Researcher: The target is an S24 family peptidase from Arcobacter arenosus, possibly one domain of it. The binder is a nanobody. These are the two starting chains.
Target: MKLEYIDIFDDNKTKVLIIQRDLINDEEFNEKSLFALIVDGKSMQPKILDKEVIVVDLSQKIVLDEKIYVVHFEGKMWVKKYDETSQNFISINPEFSHLVYNKDEVHIVGKVLDISR
Starting nanobody: QVQLVESGGGLVQAGGSLRLSCAASGSVSRLFYMGWYRQAPGKQRDFLAVIFRDGSANYADSVKGRFTISRDNAKNTAYLQMNSLKVEDTAVYYCAASSGVGSSLQYWGQGTQVTVSS

Modelled complex:
């Protein structure tokens, strides 16, 4: 499948992400609710790299353990992993382990698809 | 490229209402979210409201119940309806938008002044 995105690191040019359906590890997603976004930040490294393009399913607002979400808090959007044990959204990169948000503090924007490289 | 232009600011009496508009032009079909911020003199810029591409919205606690964000997809315009205005709402109001996710917003408007008199 093909998704357009804006490359904010390349003069805001419109680019195309080409996704092989066989590489999508998620069993269910709403293809009509997918949105491709470029990541500005290192807090999810090495799982999600700075300047990597992610795919978000905006229809998925219910949080599941170990899954990755785009969340919004006080004017900022973050990519975080949900930890059910603590009920917190956390960073994968240890350098950002102090940035922790309880699930009740954030607005869930959507679920990040797990796509094999 | 996206440009954001705010309008609808002005002078209003306390208790009154204003409706701000943010018209987006350029590559607007790829805007992930649009939002409103404000900055009073000598203060940091504060988040007020955001509306996402699926129409969901989120608000700062300070304006919840008084302010409503909406969007008109046909006009590529976001609105901020501000009711029950107070003198402390006096600020420059900025529209912002993003096509990415991370620590910075991508696009900002020039701002529109809102002055609330007692």
């Amino acid at each position: 499948m093909k998704l357009e995105y804006i490359d904010i690191f390349d003069d805001n040019k419109t680019k195309v992400l080409i996704i092989q359906r066989d590489l999508i590890n998620d069993e269910e997603f709403n293809e009509k609710s997918l949105f491709a976004l470029i990541v500005d930040g290192k807090s999810m490294q090495p799982k999600i790299l700075d300047k990597e393009v992610i795919v978000v399913d905006l229809s998925q607002k219910i949080v599941l353990d170990e899954k990755i979400y785009v969340v919004h808090f006080e004017g900022k959007m973050w990519v975080k992993k949900y930890d059910e044990t603590s009920q917190n959204f956390i960073s994968i990169n240890p350098e950002f382990s102090h940035l922790v948000y309880n699930k009740d503090e954030v607005h869930i924007v959507g679920k990040v698809l797990d796509i094999s490289r | 490229q996206v440009q954001l232009v705010e309008s609808g600011g002005g002078l209003v009496q306390a208790g009154g209402s204003l409706r701000l508009s943010c018209a987006a032009s350029g590559s607007v079909s790829r805007l992930f979210y649009m939002g409103w911020y404000r900055q009073a003199p000598g203060k940091q810029r504060d988040f007020l409201a955001v509306i996402f591409r699926d129409g969901s919205a989120n608000y700062a606690d300070s304006v919840k119940g008084r302010f409503t964000i909406s969007r008109d997809n046909a006009k590529n315009t976001a609105y901020l309806q501000m009711n029950s205005l107070k003198v402390e709402d006096t600020a420059v109001y900025y529209c912002a938008a993003s096509s990415g996710v991370g620590s910075s917003l991508q696009y900002w408007g020039q701002g529109t002044q809102v002055t609330v008199s007692s």
Where do they meet?

Modeller: The nanobody lies across several target strands. The middle of the site is largely hydrophobic, with Phe35, Leu37, Leu58, Met77 and Val109, and polar residues such as Asn12, Asp40, Lys61 and His72 surround it. The binder's Phe32 in CDR1 and Phe52 in CDR2 cover much of that middle. Asp54 forms a salt bridge with target Lys61, while Val101 in CDR3 pairs backbone to backbone with target Ile38 and Asp40. Binder numbers simply count along the chain. Nothing here was tested at the bench: the structures and every effect on binding are a model's predictions.

Researcher: The first trial pairs two CDR3 mutations, Ser104→Tyr and Leu105→Ile. Ser104 only grazes target Asp40, and Leu105 has no lasting contact. What happens?

Modeller: The pair is predicted to leave the complex about as stable as before, so the baseline stays. Tyr104 still just grazes Asp40, and Ile105 brushes Gly75. Nearby, Ser103 loses its backbone pairing with Asp40 and Tyr107 leaves Asn12. The larger ring at 104 seems to find little surface to cover.

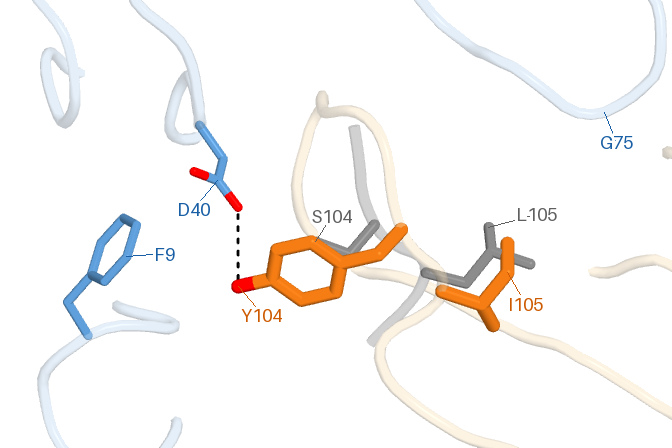
Ser104→Tyr and Leu105→Ile, with the old side chains in gray, the new ones in orange and target residues Phe9, Asp40 and Gly75 in blue. These views use one predicted model apiece and draw its polar contacts as dashes; the text goes by what most predictions agree on, which may be fewer bonds.

Researcher: Now Phe52→Leu in CDR2. Phe52 lies against target His72, Met77, His107 and Val109.

Modeller: This mutation is predicted to destabilize the complex, and Phe52 is kept. Leu52 holds on to Val109 alone. A likely reason is that leucine is smaller and lacks the flat ring that reached the other three residues.

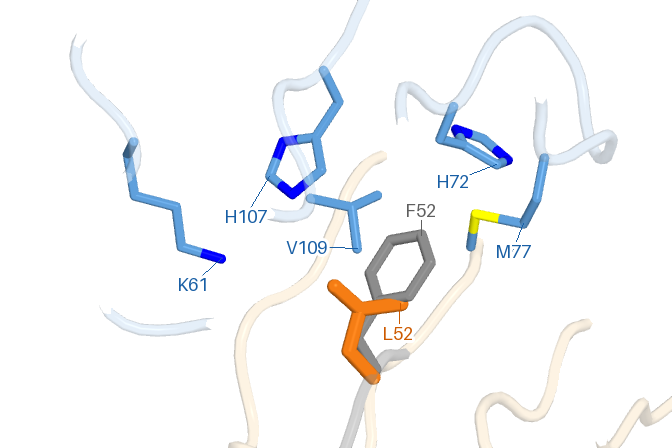
Phe52→Leu beside target residues Lys61, His72, Met77, His107 and Val109.

Researcher: The next trial is Gln106→Pro, late in CDR3. Gln106 has no steady partner on the target.

Modeller: Predicted stability hardly moves, and the baseline is unchanged. Pro106 has no steady partner either, which may be why so little is at stake. Elsewhere, Phe32 gains target Val70 and Ser104 settles against Asp40.

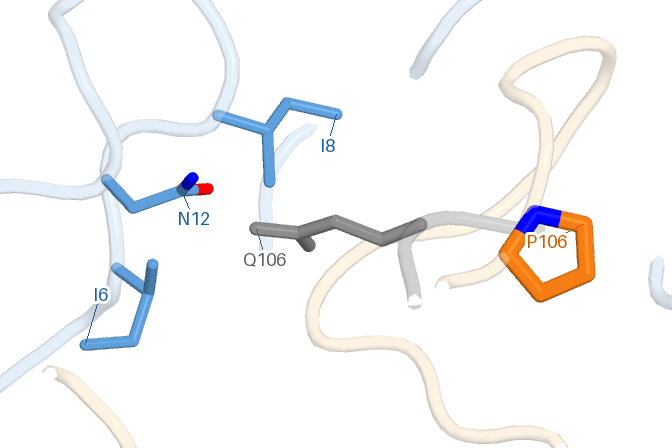
Gln106→Pro, with target residues Ile6, Ile8 and Asn12 drawn.

Researcher: Asn58→Tyr, at the end of CDR2. Asn58 hydrogen-bonds to target His72 and rests on His107.

Modeller: It is predicted to stabilize the complex, so Tyr58 joins the baseline. The hydrogen bond goes, but the tyrosine lies against both histidines, perhaps because its broad aromatic ring suits them. Ser27 also reaches Asn12, and Phe32 trades Met77 for Val70. Phe52 drops His107, and Gly102 loses its backbone pairing with Met77.

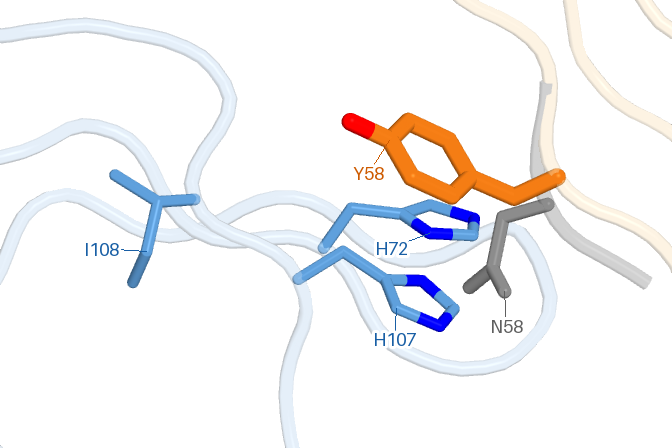
Asn58→Tyr beside target residues His72, His107 and Ile108.

Researcher: From that baseline, a double trial: Ser27→Lys in CDR1 with Tyr58→Trp. Ser27 hydrogen-bonds to the backbone of target Asn12 and rests on it; Tyr58 covers His72 and His107.

Modeller: Together they are predicted to destabilize the complex, and neither is carried forward. Lys27 keeps the hydrogen bond to Asn12's backbone. Trp58 hydrogen-bonds to His107 and lies against it, but leaves His72, and Phe32 loses Val70. The loss can't be assigned to either mutation alone.

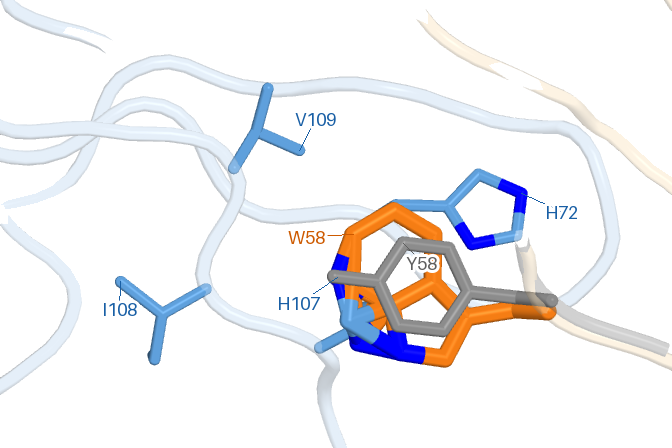
Tyr58→Trp, with target residues His72, His107, Ile108 and Val109.

Researcher: What about Ser104→Pro? In this baseline, Ser104 again makes only slight contact with Asp40.

Modeller: The proline is predicted to destabilize the complex; Ser104 stays. Pro104 loses even that slight contact. Ser27 comes away from Asn12, and Phe32 swaps Val70 for Met77. These small shifts don't clearly explain the result.

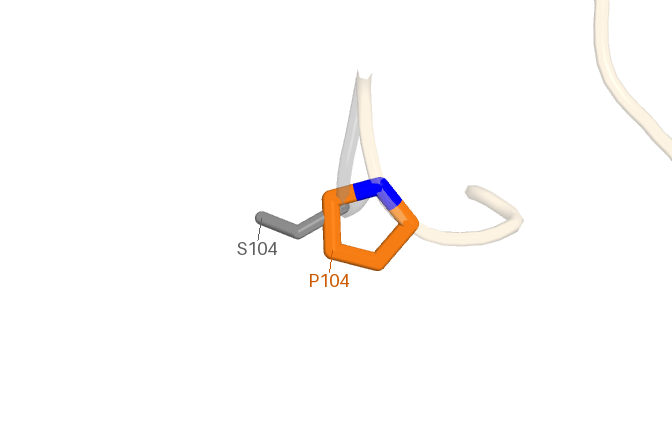
Ser104→Pro, where no target residue is close enough to be drawn.

Researcher: Back to position 106, with Gln106→Leu. Gln106 now brushes target Gly75.

Modeller: Here the model expects a less stable complex, so the glutamine remains. Leu106 has no steady contact. Tyr33 gains a hydrogen bond to Gly75's backbone, and Phe32 moves from Val70 to Met77. Lost polarity alone is a weak explanation, since proline was tolerated here in the earlier baseline.

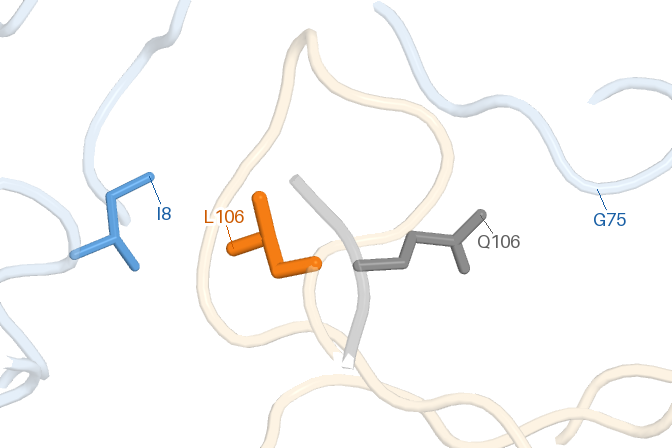
Gln106→Leu near target residues Ile8 and Gly75.

Researcher: Tyr58→Gln replaces the ring over His72 and His107 with a polar chain.

Modeller: That is predicted to destabilize the complex, and Tyr58 is retained. Gln58 hydrogen-bonds to His107 and rests on it, but no longer covers His72; Ser27 also leaves Asn12. The new hydrogen bond apparently doesn't make up for the missing aromatic surface.

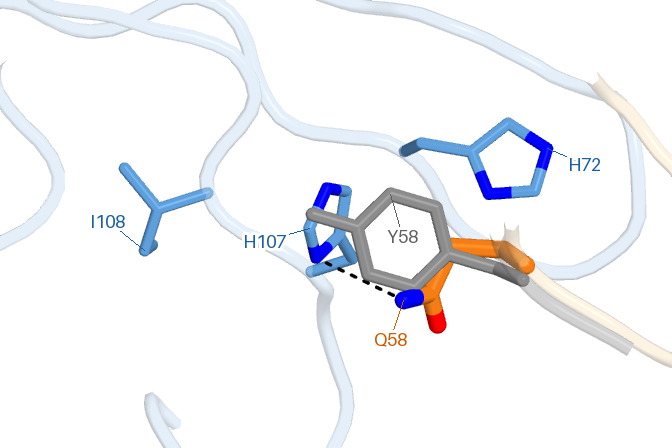
Tyr58→Gln beside target residues His72, His107 and Ile108.

Researcher: Val50→Leu, at the start of CDR2. Val50 sits against His72.

Modeller: The complex is predicted to be destabilized, so Val50 stays. Leu50 still touches His72, and Phe32 even gains Met77. The contacts don't account for the loss; leucine's extra bulk may fit less well.

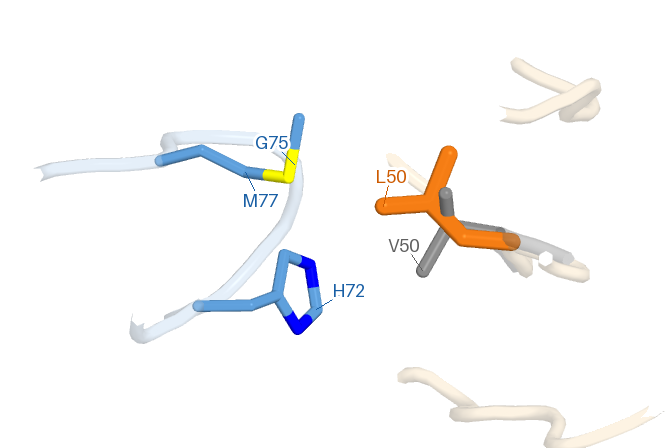
Val50→Leu, with target residues His72, Gly75 and Met77.

Researcher: Another trial at 58: Tyr58→Thr, again replacing the residue over the two histidines.

Modeller: Threonine is also predicted to destabilize the complex, and the baseline holds. Thr58 still touches both histidines, but as a small side chain without a ring it probably covers less of them. Phe52 regains His107 and Phe32 exchanges Val70 for Met77, while Ser27 loses Asn12.

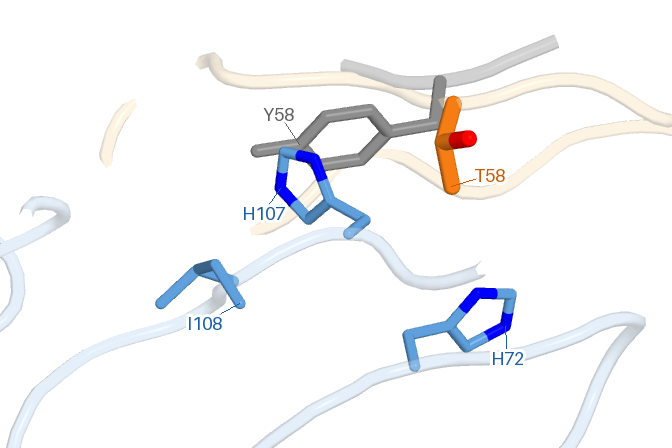
Tyr58→Thr near target residues His72, His107 and Ile108.

Researcher: Phe52→Trp puts a larger aromatic where Phe52 meets His72, Met77 and Val109.

Modeller: It is predicted to destabilize the complex, leaving Phe52 in place. Trp52 keeps all three contacts and adds His107, so the contact pattern doesn't explain the loss. The bigger ring system may simply be too large here.

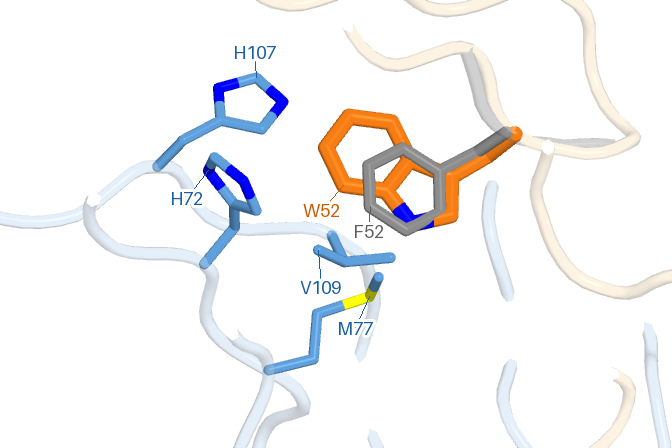
Phe52→Trp against target residues His72, Met77, His107 and Val109.

Researcher: Ser29→Arg in CDR1. Ser29 lightly touches target Ile6 and Thr14.

Modeller: Arginine is predicted to make the complex less stable, and Ser29 is kept. Arg29 makes no steady contact. A long, charged side chain with no partner is a plausible cost.

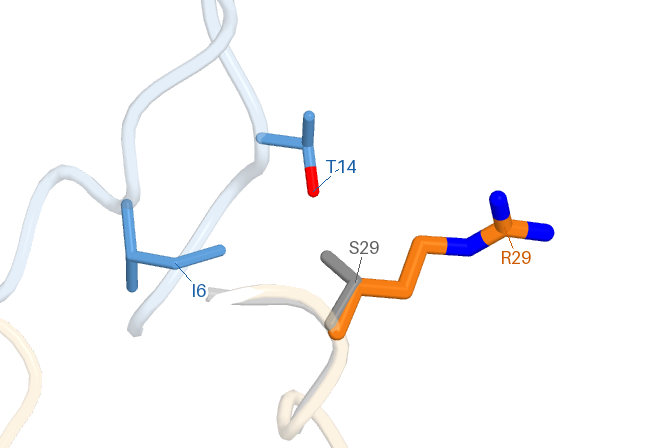
Ser29→Arg, with target residues Ile6 and Thr14.

Researcher: The next trial combines Val28→Ile in CDR1 and Arg53→Phe in CDR2. Val28 has no steady contact; Arg53 lies along target Phe35.

Modeller: The pair is predicted to stabilize the complex, and both mutations enter the baseline. Ile28 now meets Glu4, Tyr5 and Ile6, while Phe53 stays on Phe35. Ser29 hydrogen-bonds to Glu4 through both backbone and side chain. Ser27 exchanges its packing on Asn12 for a hydrogen bond to Thr14. Arg30 leaves Glu4, and Phe32 leaves Val70. More hydrophobic surface may help, but the two contributions aren't separated.

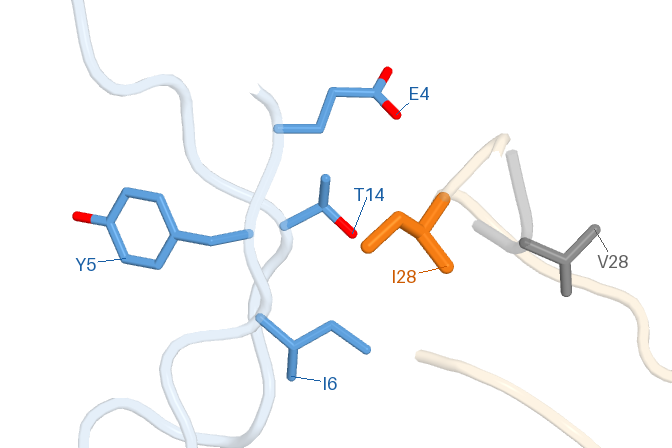
Val28→Ile, with the old binder laid onto the new pose and target residues Glu4, Tyr5, Ile6 and Thr14 drawn.

Researcher: Ser27→Thr, then. Ser27 now hydrogen-bonds to Thr14.

Modeller: No real change in stability is predicted, so serine stays. Thr27 keeps the hydrogen bond, as might be expected when both side chains carry a hydroxyl.

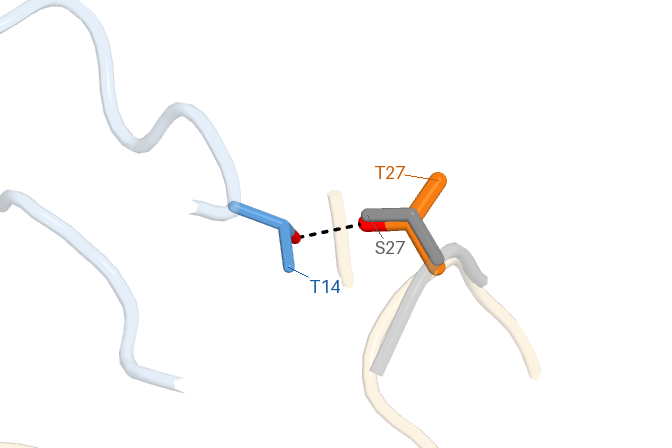
Ser27→Thr facing target residue Thr14.

Researcher: A double trial: Ile28→Val with Gln106→Arg. Ile28 covers Glu4, Tyr5 and Ile6; Gln106 grazes Gly75.

Modeller: The complex is predicted to be about equally stable, and the baseline stands. Val28 touches Ile6 and Thr14 instead, and Arg106 hydrogen-bonds to Gly75's backbone. A small loss at one position could be hidden by a small gain at the other.

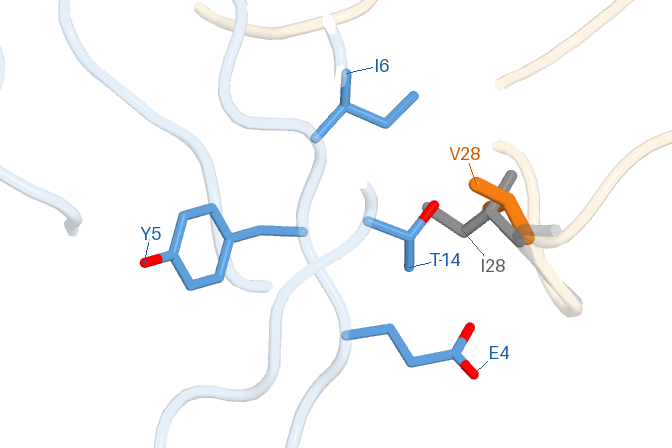
Ile28→Val beside target residues Glu4, Tyr5, Ile6 and Thr14.

Researcher: Ser103→Asp in CDR3, where Ser103 hydrogen-bonds to target Asp40?

Modeller: Predicted stability is again nearly level, so Ser103 remains. Asp103 loses the hydrogen bond and barely meets Asp40. Two acidic side chains are poor partners, yet the model shows no clear penalty.

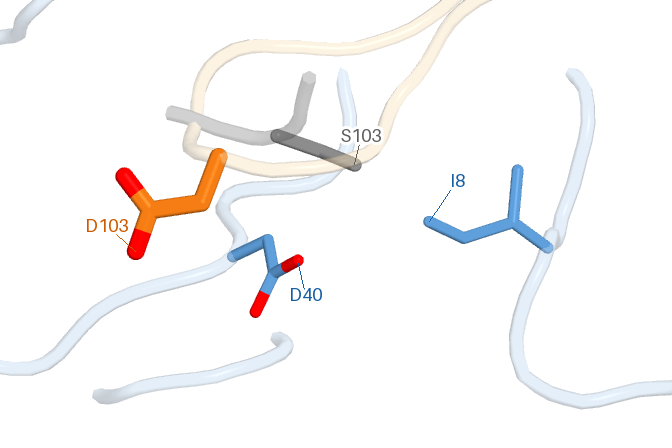
Ser103→Asp near target residues Ile8 and Asp40.

Researcher: Leu31→Arg in CDR1 with Ser99→Asn in CDR3. Leu31 brushes Phe35, and Ser99 rests on Ile6.

Modeller: This pair is predicted to destabilize the complex strongly; neither mutation is kept. Yet Arg31 forms a salt bridge with Glu4 and lies against it and Ile6. Asn99 hydrogen-bonds to Ile6's backbone and pairs with Ile38 through its own. Phe32, Tyr33 and Val50 gain contacts too. Against that, Ser27 loses Thr14, and Ile28 loses Glu4 and Tyr5. The contacts don't explain so large a drop, and the two mutations aren't separated.

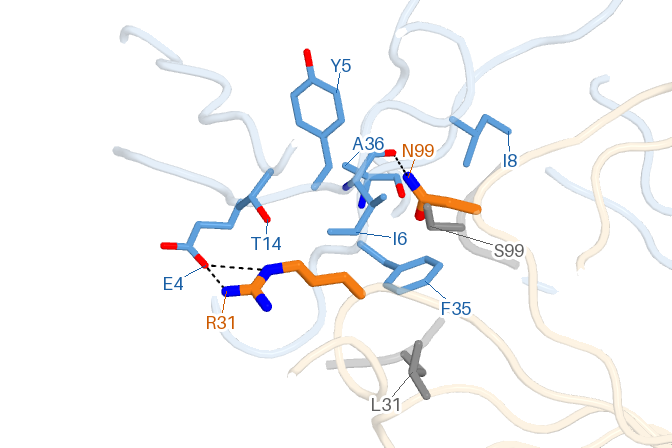
Leu31→Arg and Ser99→Asn, with target residues Glu4, Tyr5, Ile6, Ile8, Thr14, Phe35 and Ala36.

Researcher: Which design is best overall?

Modeller: The baseline carrying Val28→Ile, Arg53→Phe and Asn58→Tyr. Its complex is predicted to be far more stable than the starting one.
Best design: QVQLVESGGGLVQAGGSLRLSCAASGSISRLFYMGWYRQAPGKQRDFLAVIFFDGSAYYADSVKGRFTISRDNAKNTAYLQMNSLKVEDTAVYYCAASSGVGSSLQYWGQGTQVTVSS

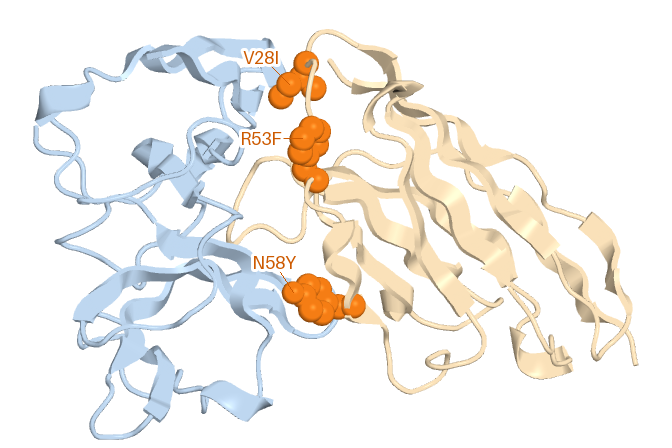
The whole final complex, with the target in pale blue, the binder in pale orange and the side chains that differ from the start as orange spheres.

Researcher: What does this target want from a binder?

Modeller: The predictions favor a hydrophobic centre with aromatic side chains around it. At 52, phenylalanine suits the patch of His72, Met77 and Val109; leucine and tryptophan both fare worse. At 58, tyrosine beside the histidines beats asparagine, glutamine and threonine. Tryptophan was tried only alongside Lys27, so it remains uncertain. Val50 is better left alone than enlarged to leucine.

In CDR1, a small hydroxyl side chain serves at 27, and serine is preferred to arginine at 29. Hydrophobic residues at 28 and 53 look favorable together, though their shares are unknown, and valine at 28 may do nearly as well as isoleucine.

In CDR3, Val101 fills the hydrophobic centre and pairs with the strand, though no trial changed it. Position 103 tolerates aspartate. Avoid proline at 104 and leucine at 106. Above all, avoid combining Arg31 with Asn99: extra polar contacts, even a salt bridge, don't guarantee a more stable predicted complex.